The target was 2-oxo-4-hydroxy-4-carboxy-5-ureidoimidazoline decarboxylase from Branchiostoma, an enzyme of uric acid breakdown. Its binding site was a largely helical, hydrophobic surface with polar edges, and the binder was a 93-residue minibinder. All structures and outcomes here came from a structural model and are plausible predictions that no experiment has checked.

Target sequence: MAARPTARHVEALNKLSFVDFVGKLGNIVERCPVVAAAVWSERPFSSAQGVHEAACKFIDGLPTNGREGLLRCHPDLAGALAREGRLSSESTGEQRTAGLLDLTTEEQADISRLNARYKDKFGFPFVLCVRLNKRGAVLKGLKTRINNSKEDEIHTGIEEVKKICWLRLVDILQREQVDTISKL

Starting binder: DKFKKLLEKLQEVDVKILKLLVKHKNVDIEVFHQVYLIIDDAAEDPDFDHDDLAEALEDYFEDTVKPNAGDDKELKEAAKEFLKILRELKKEI

Backbone model:
């Protein structure tokens, strides 16, 4: 379990300008900085949980096409962007740690085929918080979740977005904690 | 500088509009997301074509902000603020 961010580091977030806040937190929801921008106006925060809750509340307030748009901002797991080195640093780290950048040719072909089928059916990519899952979860999830309704997959995908958001937020605050200590 | 401060203010008003619009449904967040990113690009790239920026923001205002303001008082006021900042921005171009 990662160390819990301190109140001092959340207090530092509260002092950031709009631009600096969004620059720091803009990718807690992959390639959707408007979430961080919306969260900024809910200052001051007393905890990392408060920041995350504000993000989740904003996401839950979106209409269906807004939530689908959030899902569409995410890259395919083990997709073309990963092979081309074009993922965000956050997504690269997550997929590398999950072993998605070192797949066999057969595994890659299966995932590519299933990603295409998933996107064709639902209109957005398969989203899974790979940091909370085992190596085989992507293939298993693609095979099982493709059978769900679109409404269920929007809900499930958004819940995975929220999990990714939390883990990224904690990572950011932990980096700031280390940097603050090194300056003392 | 004044140009960069106007861009920051415009992003803040844009998010205010988005937050007000989500209360009334049928918001295409991808449009707001793309406008937000264009403003970021313009703020970070000194060679960014300011005429292209102004055109994109005018199109966004006319196609998305203005039509969705309707009769909502808060939205209409936010839309007016957006337009005021856009006009000031165009003077700096």
């Amino acid at each position: 379990m990662a160390a819990r961010p301190t109140a001092r580091h959340v207090e530092a977030l509260n002092k950031l300008s709009f631009v600096d806040f969004v620059g720091k937190l803009g990718n807690i929801v992959e390639r959707c900085p408007v979430v961080a921008a919306a969260v900024w106006s809910e200052r001051p925060f007393s905890s990392a949980q408060g920041v995350h809750e504000a993000a989740c509340k904003f996401i839950d307030g979106l209409p269906t096409n807004g939530r689908e748009g959030l899902l569409r901002c995410h890259p395919d797991l083990a997709g073309a962007l990963a092979r081309e080195g074009r993922l965000s640093s956050e997504s690269t780290g997550e997929q590398r740690t999950a072993g998605l950048l070192d797949l066999t040719t057969e595994e890659q072909a299966d995932i590519s085929r299933l990603n295409a089928r998933y996107k064709d059916k639902f209109g957005f990519p398969f989203v899974l918080c790979v940091r909370l899952n085992k190596r085989g979860a992507v293939l298993k999830g693609l095979k099982t979740r493709i059978n769900n309704s679109k409404e269920d997959e929007i809900h499930t995908g958004i819940e995975e977005v929220k999990k990714i958001c939390w883990l990224r937020l904690v990572d950011i605050l932990q980096r700031e904690q280390v940097d603050t200590i090194s300056k003392l | 500088d004044k140009f960069k401060k106007l861009l920051e203010k415009l992003q803040e008003v844009d998010v205010k509009i988005l937050k007000l619009l989500v209360k009334h449904k049928n918001v295409d967040i991808e449009v707001f997301h793309q406008v937000y990113l264009i403003i970021d690009d313009a703020a970070e790239d000194p060679d960014f074509d300011h005429d292209d920026l102004a055109e994109a923001l005018e199109d966004y205002f006319e196609d998305t902000v203005k039509p969705n303001a309707g009769d909502d008082k808060e939205l209409k006021e936010a839309a007016k603020e957006f337009l005021k900042i856009l006009r000031e921005l165009k003077k700096e171009i």

Below, residues belong to the binder unless marked as the target's. The starting design, which served as the first lead, laid its first two helices across target F18, P33, V34, A37 and F58. The loop between these helices lay near target P63 and N65.

## Mutant 1

V27W may have rendered the binder less potent than the current lead, according to the model. In the loop, V27 had made a backbone hydrogen bond to target N65. Tryptophan lost that bond and leaned on target P63, while F32 gained contact with target V34. The bulky ring may have sat awkwardly here.

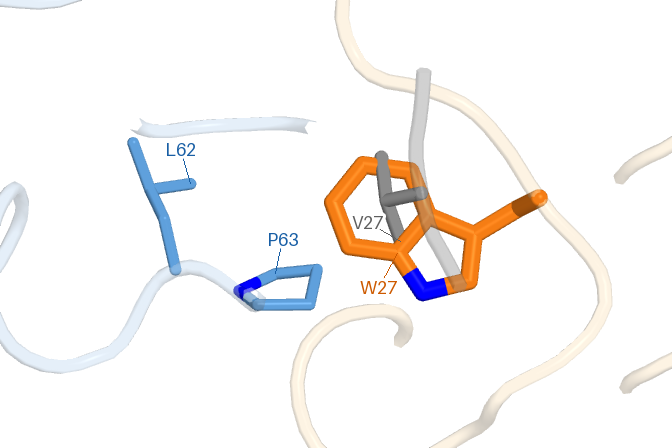
V27W near target L62 and P63, with the old side chain gray, the new one orange and target residues blue. Dashes in these pictures mark polar contacts in a single prediction; only those that persist from model to model count as bonds in the text.

## Mutant 2

Versus the current lead, E12Y with D28A and F32I was predicted to bind worse. E12 had rested against target F18, while D28 and F32 only grazed target N65 and V34, respectively. The mutant could not be placed reliably, so contacts offered no explanation.

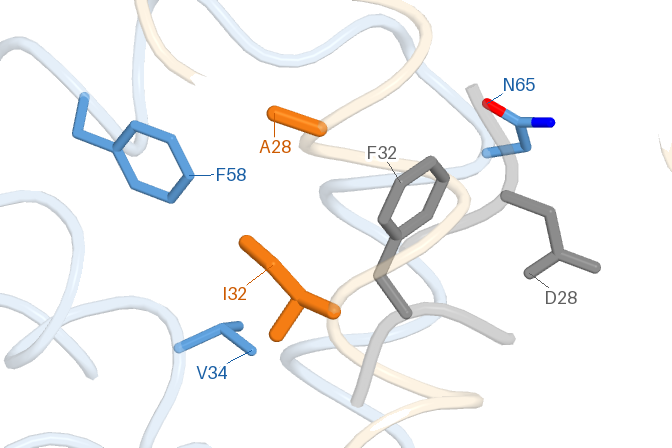
F32I and D28A overlaid on the earlier design's pose, with target V34, F58 and N65.

## Mutant 3

For Q11L, E30D and Y36K together, predicted binding went down. Q11 had touched target F18, E30 had formed a salt bridge with target R72, and Y36 had covered target F18, V22, P33, V34 and A37. No dependable pose emerged. Lysine seems ill suited to that hydrophobic patch, but its effect was not isolated.

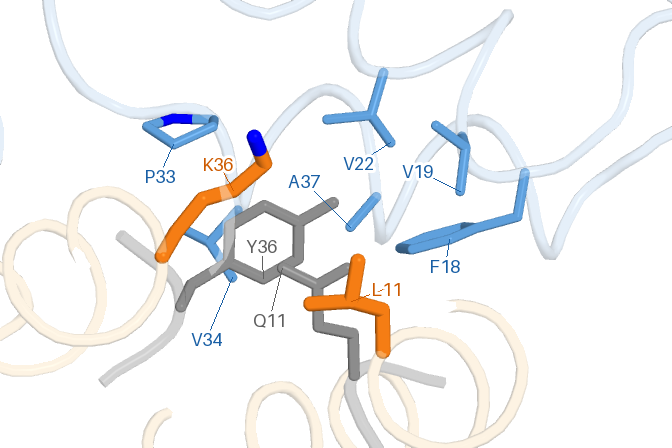
Y36K and Q11L beside target F18, V22, P33, V34 and A37.

## Mutant 4

Q11E may have left the binder less potent than the current lead in the model. Its pose was uncertain. Glutamate has nearly the shape of glutamine, which suggests that negative charge was unwelcome beside the ring of target F18.

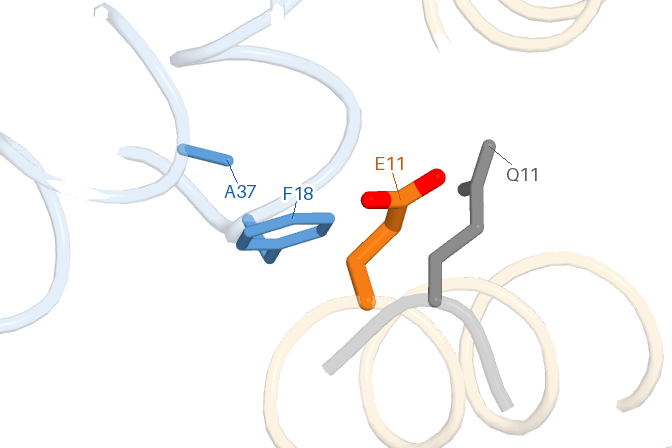
Q11E beside target F18 and A37.

## Mutant 5

Against the current lead, E12S with V27M and D28F was predicted to bind far worse. The original residues had met target F18 and N65. With no trustworthy pose, the loss could not be divided between the smaller side chain in helix 1 and the larger ones in the loop.

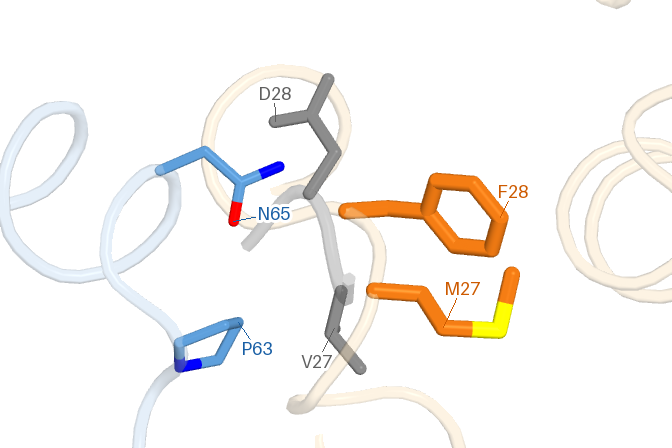
V27M and D28F near target P63 and N65.

## Mutant 6

With K25R, I29L and E30G, expected binding fell sharply. K25 had skimmed target P63, I29 had nestled against target L62, G66 and G69, and E30 had paired with target R72. Glycine cannot form that salt bridge and tends to weaken helices, but the pose was too uncertain to confirm a cause.

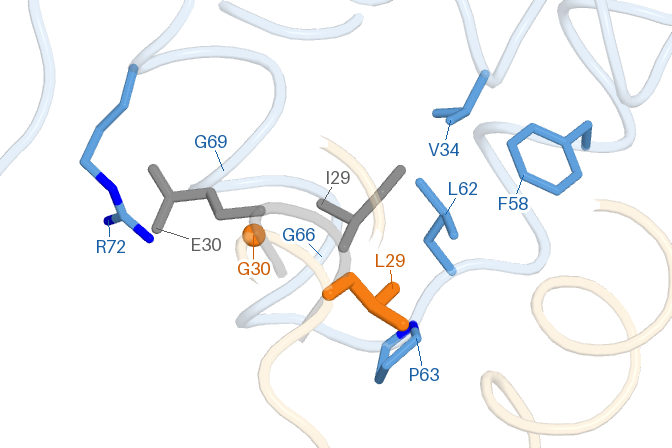
I29L and E30G overlaid on the earlier design's pose, with target V34, F58, L62, G69 and R72.

## Mutant 7

E12K, H33N and D40M may have made the binder more potent, by the model's estimate, and this mutant became the current lead. H33 had touched target C32 and hydrogen-bonded to the backbone of target R31. The smaller asparagine fitted against target C32, P33 and V34 and bonded to the backbone of the last.

K12 reached target W40, whereas E12 had met target F18. M40 found target V22, where aspartate had made no lasting contact. Both the new hydrogen bond and the nonpolar contacts could have helped, and no substitution could be credited alone.

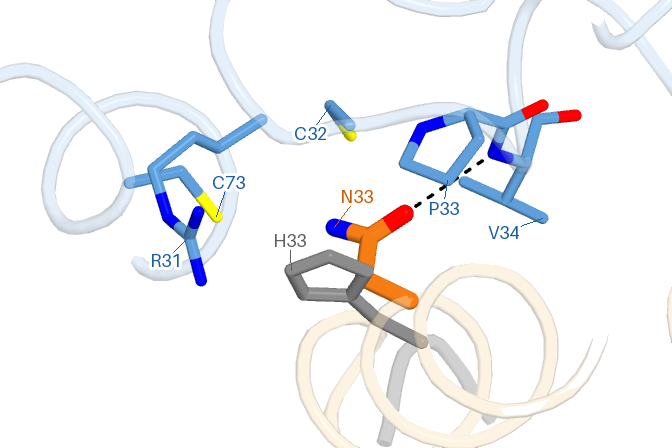
H33N among target R31, C32, P33 and V34.

## Mutant 8

Versus the current lead, K23L was predicted to bind about equally well, and it was not kept. Lysine had only brushed target P63, whereas leucine lay against target F58, G61 and L62. However, L18 lost target F58, and backbone bonding to target N65 shifted from K25 and V27 to N26. Gains and losses may have cancelled.

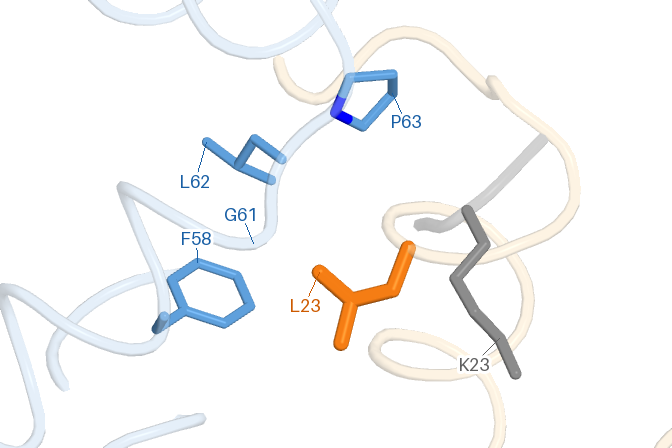
K23L beside target F58, G61, L62 and P63.

## Mutant 9

With I29L alone, predicted binding went up, and the substitution was carried forward. Leucine kept contact with target V34, L62 and G66, gave up target F58 and G69, and reached target L70. Its branch lies farther from the backbone, which may have suited both this hollow and the binder's helix. K19 regained a hydrogen bond to the backbone of target A38 but lost its salt bridge to target E42.

The result suggested that K25R or E30G had harmed mutant 6, although the background differed.

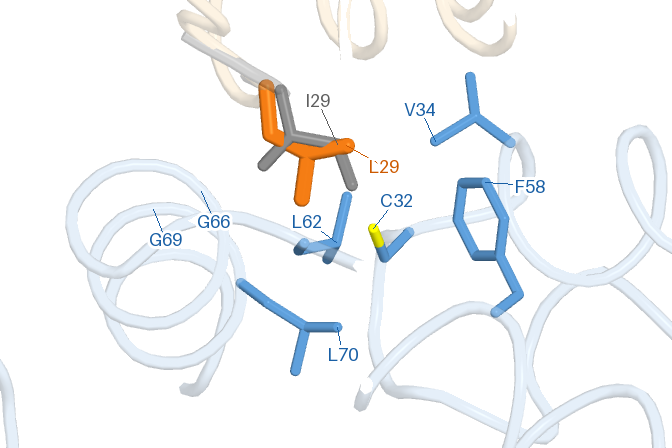
I29L among target V34, F58, L62, G66 and L70.

## Mutant 10

V15I, N26D and A43Y may have raised potency over the current lead in the model, and all were kept. I15 added target V34 to valine's contacts with target A37 and A38. Y43 reached target V19, where alanine had touched nothing consistently.

Unlike the asparagine before it, D26 engaged the target, lying against its P63 and hydrogen-bonding to the backbone of its T64 and N65. A carboxylate is a good acceptor for exposed backbone amides. V27 lost its own hold on this loop, and the individual contributions remained unknown.

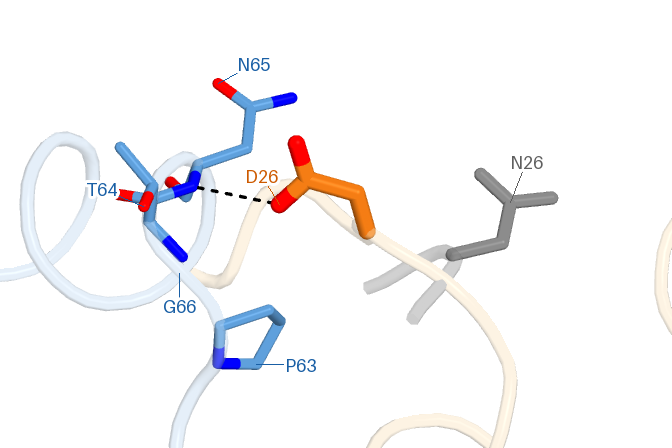
N26D beside target P63, T64 and N65.

## Mutant 11

Compared with the current lead, D28N with F32H and I93V was predicted to bind far worse. D28 had by then formed a salt bridge with target R72, which neutral asparagine lost, and D26 shed several contacts with the target loop. Position 32 still only grazed target V34, and position 93 stayed off the interface. The lost charge pair was a plausible cause, though not an isolated one.

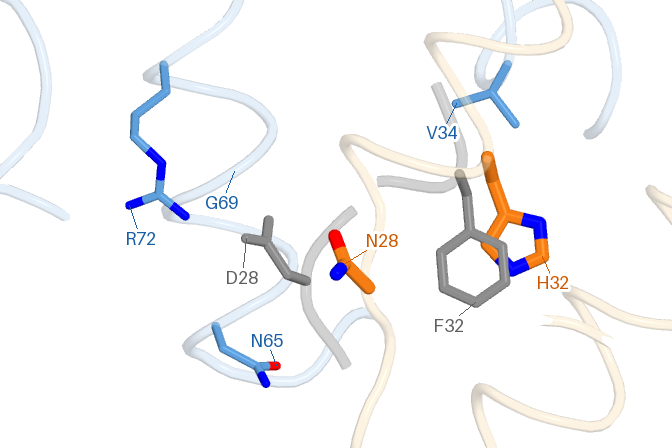
D28N and F32H near target V34, N65 and R72.

## Mutant 12

For Y60H, computed binding went down. Neither residue at this position in helix 3 made lasting contact with the target. Even so, D26 lost hydrogen bonds to target T64 and N65, and D28 lost its salt bridge, although K19 regained one with target E42. The effect was presumably indirect, perhaps through the binder's own packing.

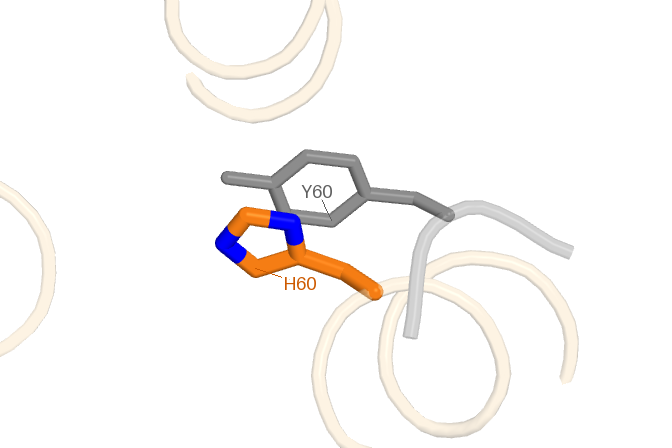
Y60H, with no target residue close enough to be drawn.

## Mutant 13

Q11D, L18W, K19T and L29W may have rendered the binder far less potent, as modelled. L18 and L29 had fitted around target V34, F58 and L62, and K19 had hydrogen-bonded to target A38 and S41. No reliable pose was found. The tryptophans could have crowded the interface, threonine lacks lysine's reach, and aspartate again put negative charge at position 11.

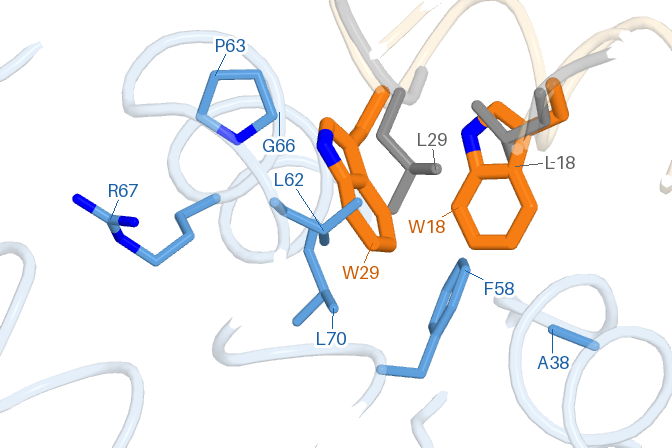
L29W and L18W overlaid on the earlier design's pose, with target A38, F58, L62 and L70.

## Mutant 14

Versus the current lead, L18M with K25G, Q34N and V35M was predicted to bind better, and it took over as lead. M18 met target V34 and F58, as leucine had. Position 25 still only skimmed target P63, and positions 34 and 35 stayed off the interface.

Nearby, V22 moved from target P63 to target F58, V27 picked up target P63, and D26 lost part of its grip. Flexible methionine or a glycine in the loop may have eased the fit, but the contacts did not clearly explain the gain.

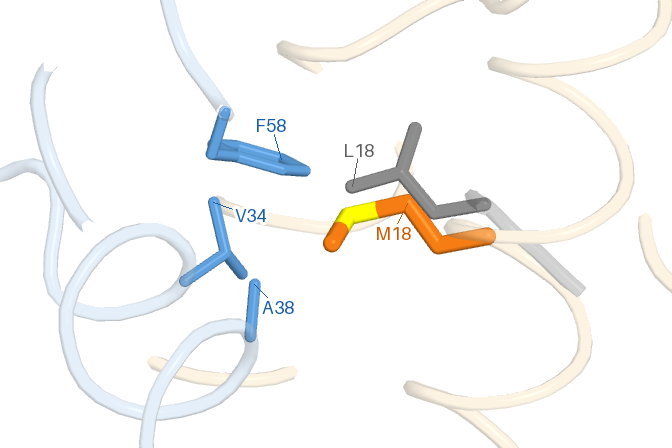
L18M beside target V34, A38 and F58.

## Mutant 15

With F32H, Y36L and L37K, predicted binding dropped steeply. L36 no longer reached target V22 or A37, and K37 lost leucine's contact with target P33. Position 32 remained marginal. K12 and I15 also lost contacts, suggesting a looser hold across the hydrophobic patch.

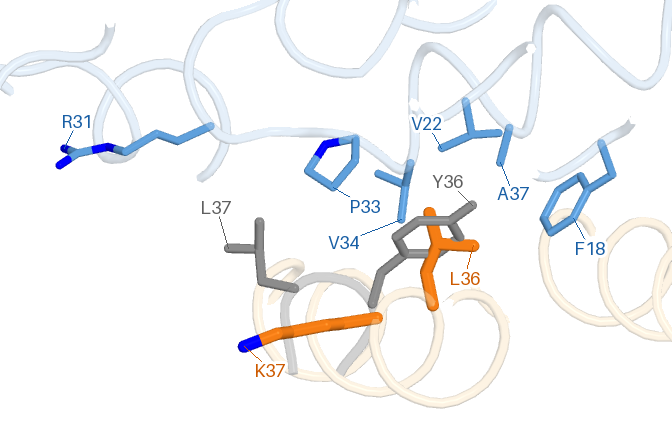
Y36L and L37K near target F18, V22, P33, V34 and A37.

## Mutant 16

Y36L by itself may have made the binder far less potent than the current lead, the model indicated. Leucine kept target F18, P33, V34 and A37 but fell short of target V22. In helix 1, E8, K12 and I15 lost contacts with target V19, F18 and V34, respectively. Tyrosine's long, flat ring probably filled this patch in a way leucine could not, which could also account for much of the loss in mutant 15.

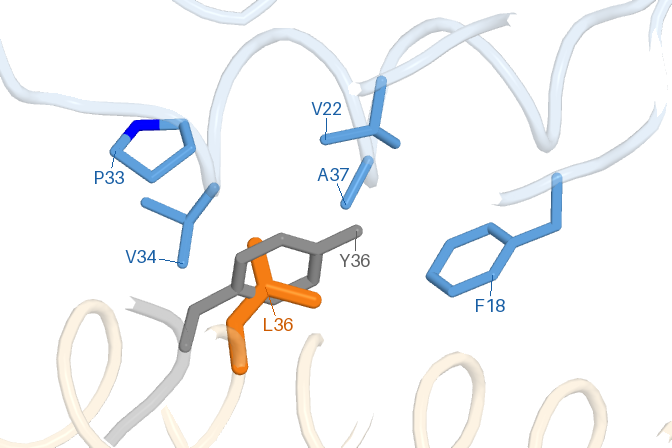
Y36L against target F18, V22, P33, V34 and A37.

## Mutant 17

Against the current lead, V27H with F32Y and L37I was expected to bind worse. Histidine only brushed target P63, where valine had sat firmly. Y32 remained peripheral, and I37 kept contact with target P33. V22 lost target F58, although D28 regained its salt bridge. The result was consistent with position 27 disfavoring larger residues, without isolating that effect.

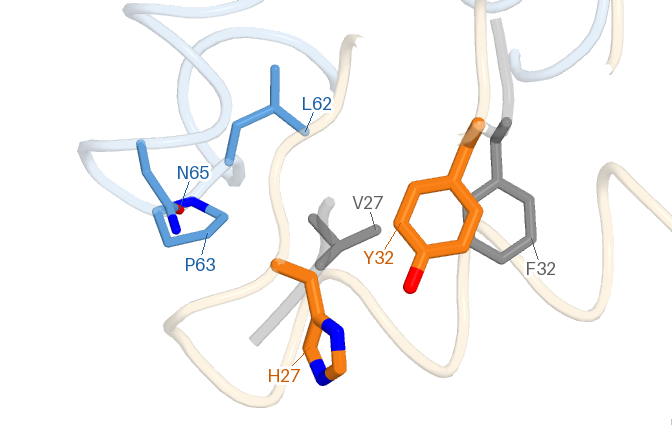
V27H and F32Y, with target L62, P63 and N65.

## Mutant 18

For Q11M, N33L and Y43E together, predicted binding fell a long way. M11 and E43 retained contact with target F18 and V19, respectively. L33 lay against target C32, P33 and C73, but could not make asparagine's hydrogen bonds to the backbone of target R31 and V34. Leaving those polar groups unpartnered may have been costly, though the other substitutions could have contributed.

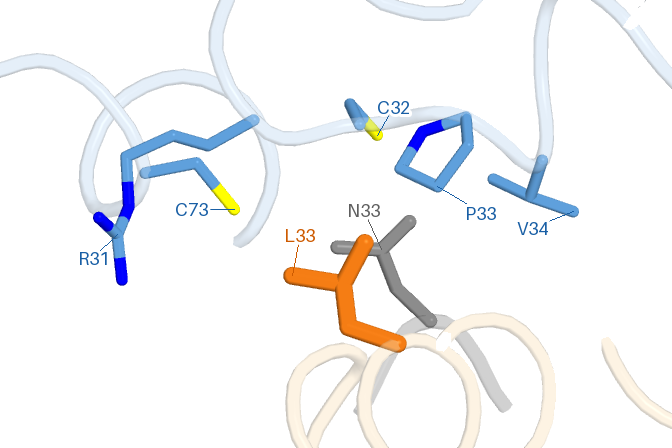
N33L among target R31, C32, P33, V34 and C73.

## Final design

Mutant 14 was the best overall, with a confidently modelled interface and far better predicted binding than the start. It carried E12K, V15I, L18M, K25G, N26D, I29L, H33N, Q34N, V35M, D40M and A43Y.

Final binder: DKFKKLLEKLQKVDIKIMKLLVKHGDVDLEVFNNMYLIIMDAYEDPDFDHDDLAEALEDYFEDTVKPNAGDDKELKEAAKEFLKILRELKKEI

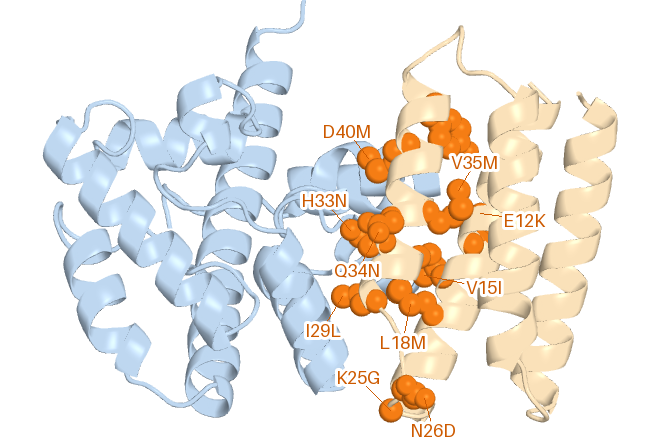
The final complex, with the target pale blue, the binder pale orange and side chains that differ from the start as orange spheres.

## What the target wants

The predictions favored a hydrophobic center, with tyrosine at binder position 36 spanning target F18, V22, P33, V34 and A37, and leucine at 29 between target V34, L62 and L70. Single substitutions supported both choices. Medium-sized nonpolar side chains at 15, 18, 22, 37 and 40 completed this surface, with K12 beside target W40 and Y43 against target V19.

Around it, the predictions favored neutral glutamine at 11 and compact valine at 27. Evidence from combined substitutions also pointed to asparagine at 33 for the target backbone, lysine at 19 for target A38 and S41, and acidic residues at 28 and 30 near target R72.

The changes to avoid were a smaller side chain at 36, negative charge at 11, tryptophan at 27 and histidine at 60, away from the interface. Bulky rings at 18 and 29 and the removal of hydrogen-bonding groups at 33 were also suspect. Extra hydrophobic contact, as at position 23, did not by itself improve predicted binding.